Q: The target is the helix-turn-helix DNA binding domain protein from Nyceiraevirus.

Target sequence: MSMCASGVQNAKMHRAHGEKPCELCADAHRRGAQARNIRAGQRSVRVRTELLAWLYLTAPIEVQRRVEAEFGVDVCDALVDVHDRQDIPA

Starting minibinder sequence: QSRRERFNEAMEAADPAQLAVMAAKLQAFEDALERFRNGGVSPPGEEDTVEITEDHVEVFEAMVSYIRNFIRRKQS

Backbone model:
């Protein structure tokens, strides 16, 4: 593991100096986000956008409305656009 | 004819190969929920993914249940 040449270990500080984050600082940012989620007691998982789009479209209208309340209509419209651009069976 | 109606017609007309694709998609999502239930915490910044948190789980379990029951009915 190489050290950051500037000694900066924060992606925000790199950008404040007009730099792109080095790999060490990018890794530190990712670890910091994970630690914050753990401290908040918040579990999470990432799911591919195409899979979520398919799932949303298969849901009954009542469930779709709940998804829209949680994610926002703009996100749901984007999910539909993703699915419409795919050649995937129902 | 609406997008929803076309999608529903395609699902009702699904042949066994299409049902297998649907089952594989459902399984992939169920695997993700299993990781969530086991205390998983996803790293940020992965492309083409959406983060699912505690607030979302109940609605996604409802969707999974609906699709599982649909596939079961079509295969019986």
């Amino acid at each position: 593991m190489s050290m950051c040449a500037s000694g900066v270990q924060n992606a925000k500080m790199h950008r404040a100096h007009g730099e792109k984050p080095c790999e060490l600082c990018a890794d530190a940012h990712r670890r910091g986000a994970q630690a914050r989620n753990i401290r908040a007691g918040q579990r999470s998982v990432r799911v591919r956008t195409e899979l979520l789009a398919w799932l949303y479209l298969t849901a009954p209208i009542e469930v779709q409305r709940r998804v829209e309340a949680e994610f926002g209509v703009d996100v749901c419209d984007a999910l539909v656009d993703v699915h419409d651009r795919q050649d995937i069976p129902a | 004819q609406s997008r929803r109606e076309r999608f529903n017609e395609a699902m009702e007309a699904a042949d066994p190969a299409q049902l297998a694709v649907m089952a594989a998609k459902l399984q992939a999502f169920e695997d993700a929920l299993e990781r969530f239930r086991n205390g998983g915490v996803s790293p940020p910044g992965e492309e083409d993914t959406v983060e699912i948190t505690e607030d979302h789980v109940e609605v996604f379990e409802a969707m999974v249940s609906y699709i599982r029951n649909f596939i079961r009915r079509k295969q019986s």

A: All structures and binding outcomes here are computed predictions, and none is a laboratory measurement.

Q: What does Val50Asn do in the binder's strand?

A: Predicted binding stays about the same, so the starting sequence remains the working design. Asparagine keeps valine's backbone hydrogen bond to target Val47 and its contact with Leu52, while trading packing against target Thr49 for a hydrogen bond.

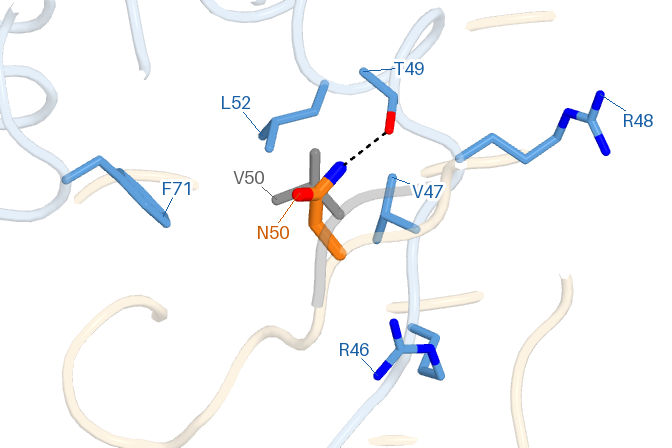
Val50Asn near target Val47, Thr49 and Leu52, with the old side chain gray, the new one orange and target residues blue. These views use one predicted model apiece and draw its polar contacts as dashes; a bond that most other predictions lack is treated as absent in the text.

Q: What about Phe36Trp in the second helix, with Glu51Gly in the strand?

A: The pair is computed to be neutral and is not kept. Tryptophan covers target Arg43, Ser44 and Val45 as phenylalanine does, adding a hydrogen bond to the Arg43 backbone. Glycine gives up glutamate's hydrogen bond to target Ser44, so gain and loss may cancel.

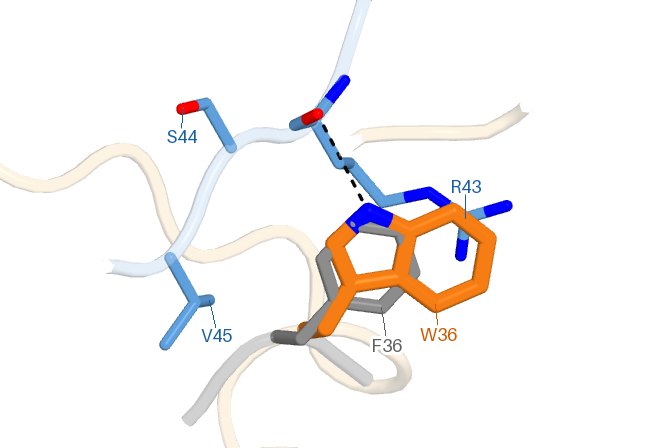
Phe36Trp beside target Arg43, Ser44 and Val45.

Q: And Thr49Lys, also in the binder's strand?

A: The modelled interaction hardly changes, and threonine stays. Lysine loses the hydrogen bonds to target Arg46 but still lies along Arg46, Val47 and Arg48, suggesting those bonds are dispensable here.

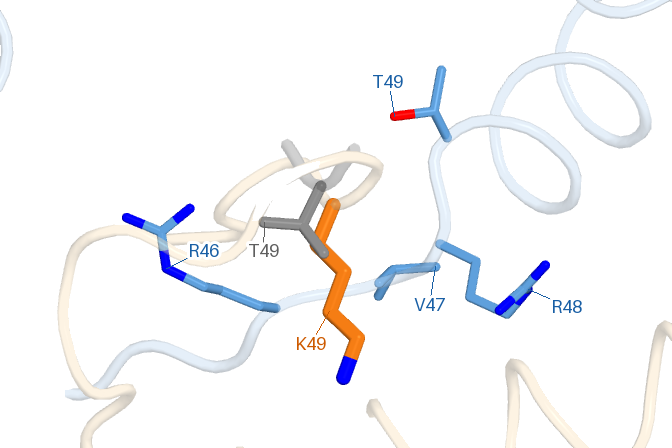
Thr49Lys with target Arg46, Val47 and Arg48.

Q: How does Phe60Arg fare in the third helix?

A: This mutant is a poorer predicted binder and is dropped. Phenylalanine sits against target Leu52, Leu55 and Phe71, a hydrophobic patch that probably accommodates a charge badly. The mutant cannot be placed reliably, so its contacts are unknown.

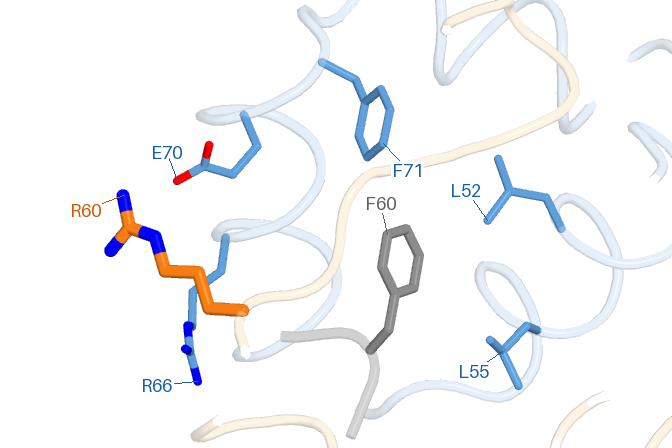
Phe60Arg overlaid on the earlier design's pose, near target Leu52, Leu55 and Phe71.

Q: What happens with Pro44Ala, in the loop before the strand?

A: The predicted effect is negligible, so the working design is unchanged. Proline touches target Arg30 and Ala33, whereas alanine finds no consistent partner. Those contacts appear to contribute little.

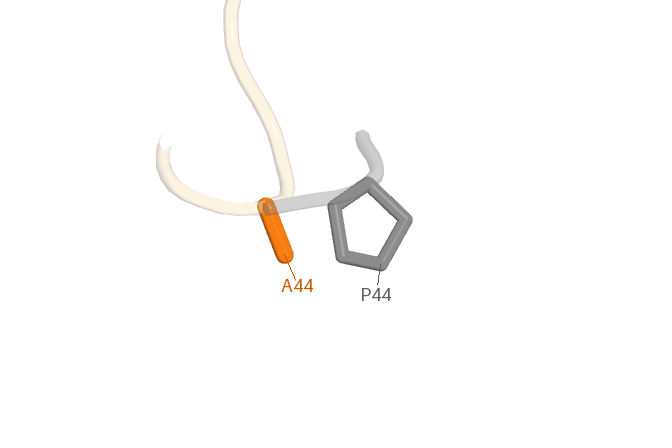
Pro44Ala, with the old binder overlaid on the new pose and no target residue close enough to show.

Q: And Lys25Glu in the second helix?

A: The modelled interaction gets weaker, and lysine stays. It rests against target Leu51 and Trp54, probably through its long hydrocarbon stem. Shorter, oppositely charged glutamate may suit that surface less, though there is no dependable pose to confirm this.

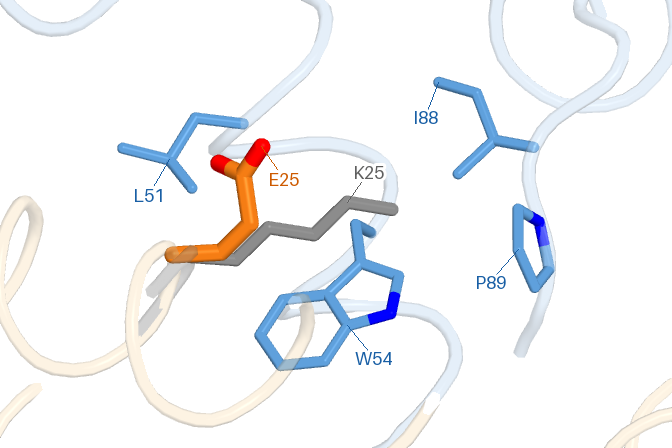
Lys25Glu overlaid on the earlier design's pose, near target Leu51 and Trp54.

Q: What do the loop substitutions Ser42Ala and Glu46Pro do together?

A: They give a far better predicted binder, which becomes the working design. Alanine loses serine's hydrogen bond to the target Arg46 backbone but fits against Ser44 as well as Val45 and Arg46. Proline, like glutamate, only grazes target Arg46 and may stiffen the loop. Elsewhere, binder Met11 and Phe29 gain contact with target Trp54. Neither substitution can be credited alone.

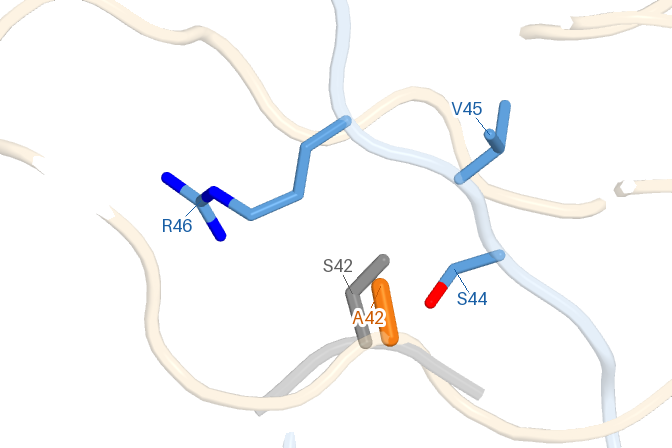
Ser42Ala beside target Ser44, Val45 and Arg46.

Q: What about Tyr66Phe in the third helix?

A: Computed binding is about level, and tyrosine is retained. Both rings contact target Thr58 and Pro60, so the hydroxyl seems unnecessary.

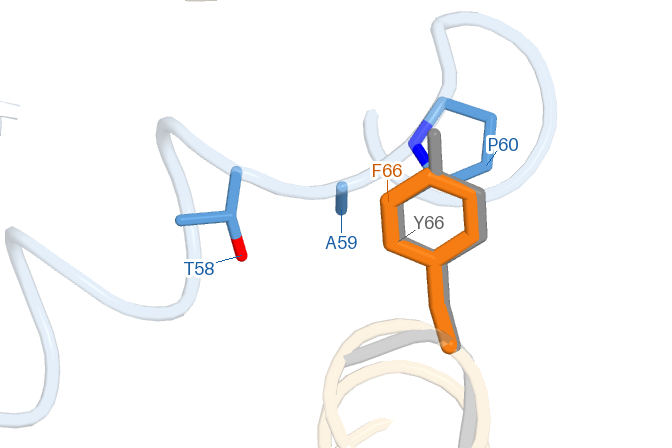
Tyr66Phe near target Thr58 and Pro60, with the old binder overlaid on the new pose.

Q: Back in the strand, what does Val50Leu do?

A: It is computed to be strongly unfavorable and is discarded. Leucine keeps valine's contacts and also reaches target Phe71 and Leu79, but binder Met11 and Phe29 lose target Trp54, and binder Lys25 loses target Leu51. Since asparagine is tolerated in the starting design, the likely problem is extra bulk shifting the helices.

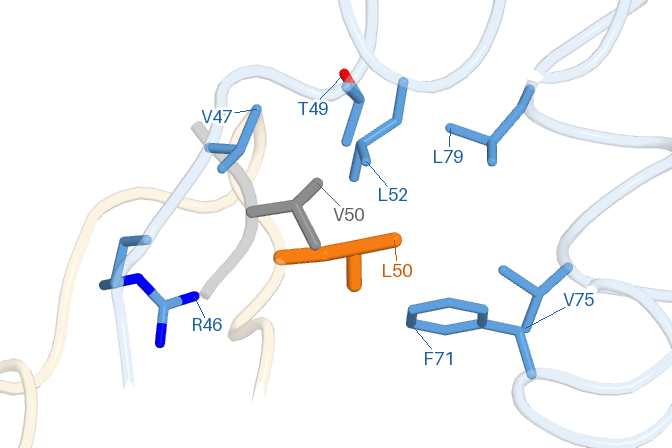
Val50Leu among target Val47, Thr49, Leu52, Phe71 and Leu79.

Q: And Met11Gln in the first helix?

A: The predicted effect is negative, so methionine stays. It touches target Trp54 and Thr58, while glutamine keeps only Thr58. A polar amide is probably a poorer partner for the tryptophan ring.

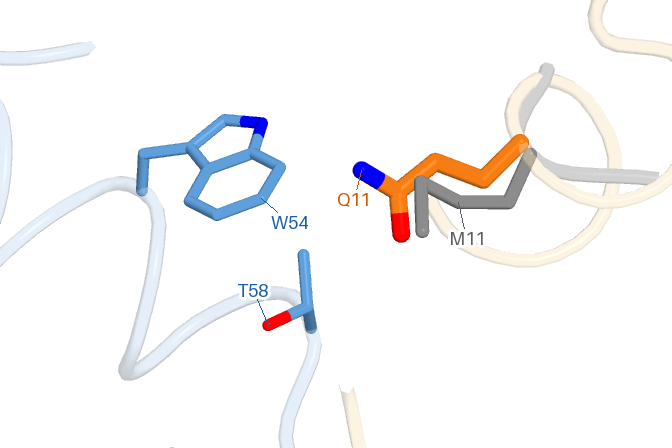
Met11Gln near target Trp54 and Thr58, with the old binder overlaid on the new pose.

Q: How about Phe36His with Val59Ala, in the second and third helices?

A: The modelled interaction gets much weaker, and neither is kept. In the working design, phenylalanine covers target Arg43 through Val45, and valine meets target Arg66, Val67, Glu70 and Phe71. Both replacements offer less hydrophobic surface, a plausible cause, but the mutant's placement is uncertain and their effects cannot be separated.

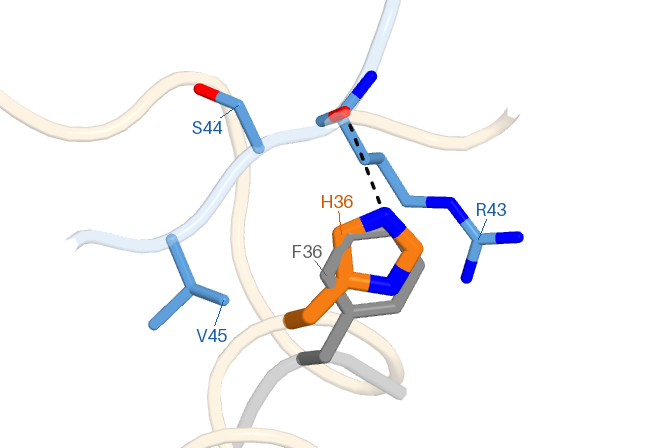
Phe36His with target Arg43, Ser44 and Val45.

Q: What does Gly40Glu do in the loop?

A: The modelled interaction gets stronger, and Glu40 joins the working design. The backbone hydrogen bond to target Ser44 persists, and the new side chain leans against target Val45. No salt bridge appears for it, so the benefit may come from packing or a less flexible loop.

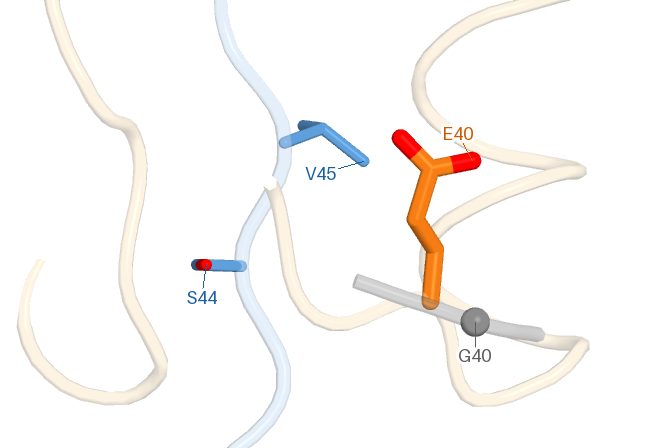
Gly40Glu beside target Ser44 and Val45.

Q: And Tyr66Leu with Ile67Tyr in the third helix?

A: This is a far poorer predicted binder and is set aside. Leu66 touches target Val63 instead of Thr58 and Pro60. Tyr67 keeps isoleucine's contacts with target Trp54, Leu55 and Thr58, adding Ala59 and a hydrogen bond to Thr58, yet binder Phe7 and Met11 lose target Trp54. The missing ring at 66, crowding at 67, or both could be responsible.

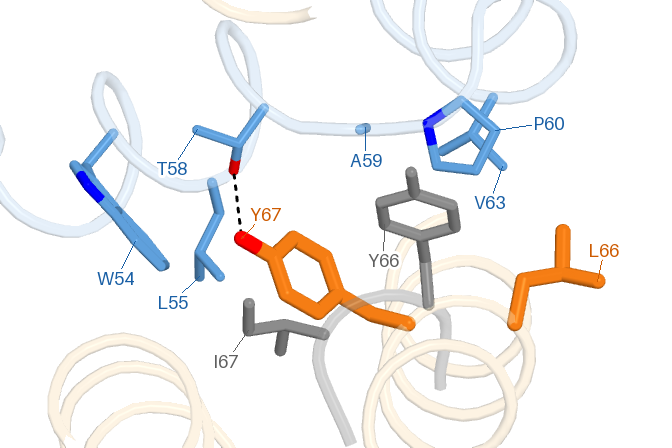
Tyr66Leu and Ile67Tyr near target Trp54, Leu55, Thr58, Pro60 and Val63.

Q: What about Glu51Gln in the strand, together with Tyr66Val?

A: The predicted effect is strongly negative, so neither carries forward. Glutamine keeps the hydrogen bond to target Ser44 but loses the salt bridge that glutamate now makes with target Arg46. Valine reaches target Pro60 but, unlike tyrosine, misses Thr58. Either loss may matter, and binder Met11 and Phe29 also leave target Trp54.

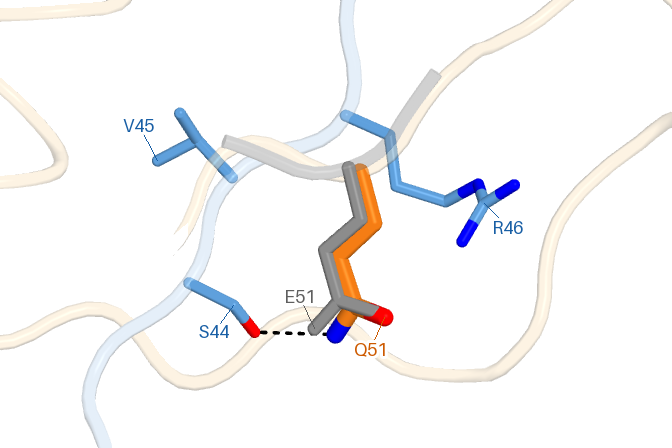
Glu51Gln near target Ser44 and Arg46, with the old binder overlaid on the new pose.

Q: How does Ile67Leu fare?

A: It is computed to be favorable and enters the working design. Leucine stays against target Trp54 and Leu55 while giving up Thr58. The contacts do not explain the gain, though leucine generally suits a helix better than isoleucine does.

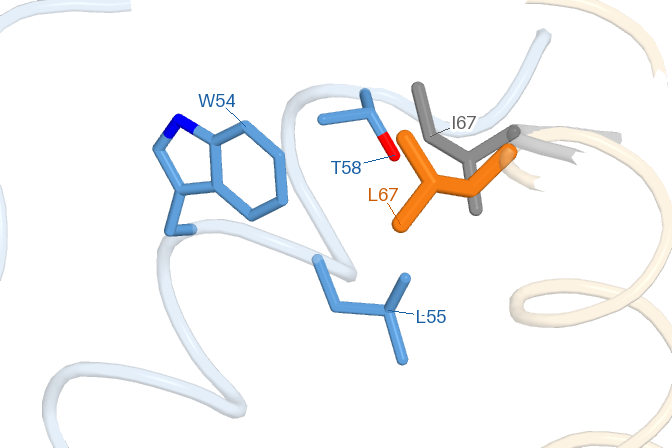
Ile67Leu with target Trp54, Leu55 and Thr58.

Q: And Ala42Gly with Pro43Lys in the loop?

A: Predicted binding falls sharply, and the pair is dropped. Glycine retains the backbone hydrogen bonds to target Ser44 but loses alanine's packing against Val45 and Arg46. Lysine gives up proline's contact with target Arg30 and only brushes Arg46. Both may loosen the loop, and binder Phe7, Met11 and Phe29 all lose target Trp54.

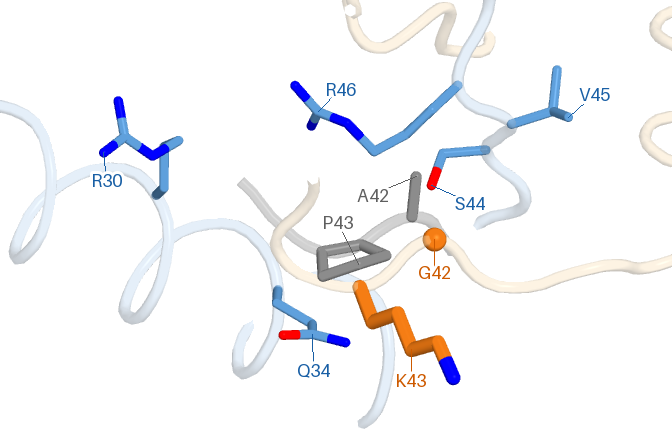
Ala42Gly and Pro43Lys near target Arg30, Ser44, Val45 and Arg46.

Q: Which design is best overall?

A: The one carrying Gly40Glu, Ser42Ala, Glu46Pro and Ile67Leu. It is a far better predicted binder than the start, with a confidently modelled interface.

Final sequence: QSRRERFNEAMEAADPAQLAVMAAKLQAFEDALERFRNGEVAPPGPEDTVEITEDHVEVFEAMVSYLRNFIRRKQS

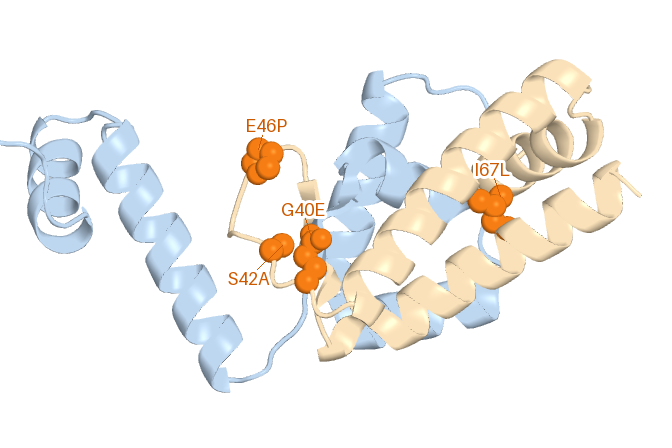
The final complex, with the target pale blue, the binder pale orange and side chains that differ from the start as orange spheres.

Q: What does this target want from a binder?

A: The predictions favor nonpolar cover over target Trp54 and Leu55, supplied by binder Phe7, Met11, Met22, Phe29, Phe60, Met63, Leu67 and the stem of Lys25. They also favor backbone pairing with target Ser44, Val45 and Val47, through binder Glu40, Ala42, Val50 and Ile52. Less certainly, because the evidence comes largely from paired substitutions, they favor a binder with aromatic rings at 36 and 66, prolines at 43 and 46, and glutamate at 51 facing target Arg46.

In the binder, they disfavor arginine at 60, glutamate at 25, glutamine at 11, leucine's bulk at 50 and, probably, a more flexible loop. Added local contacts can accompany weaker predicted binding, especially when the binder's helices lose contact with target Trp54.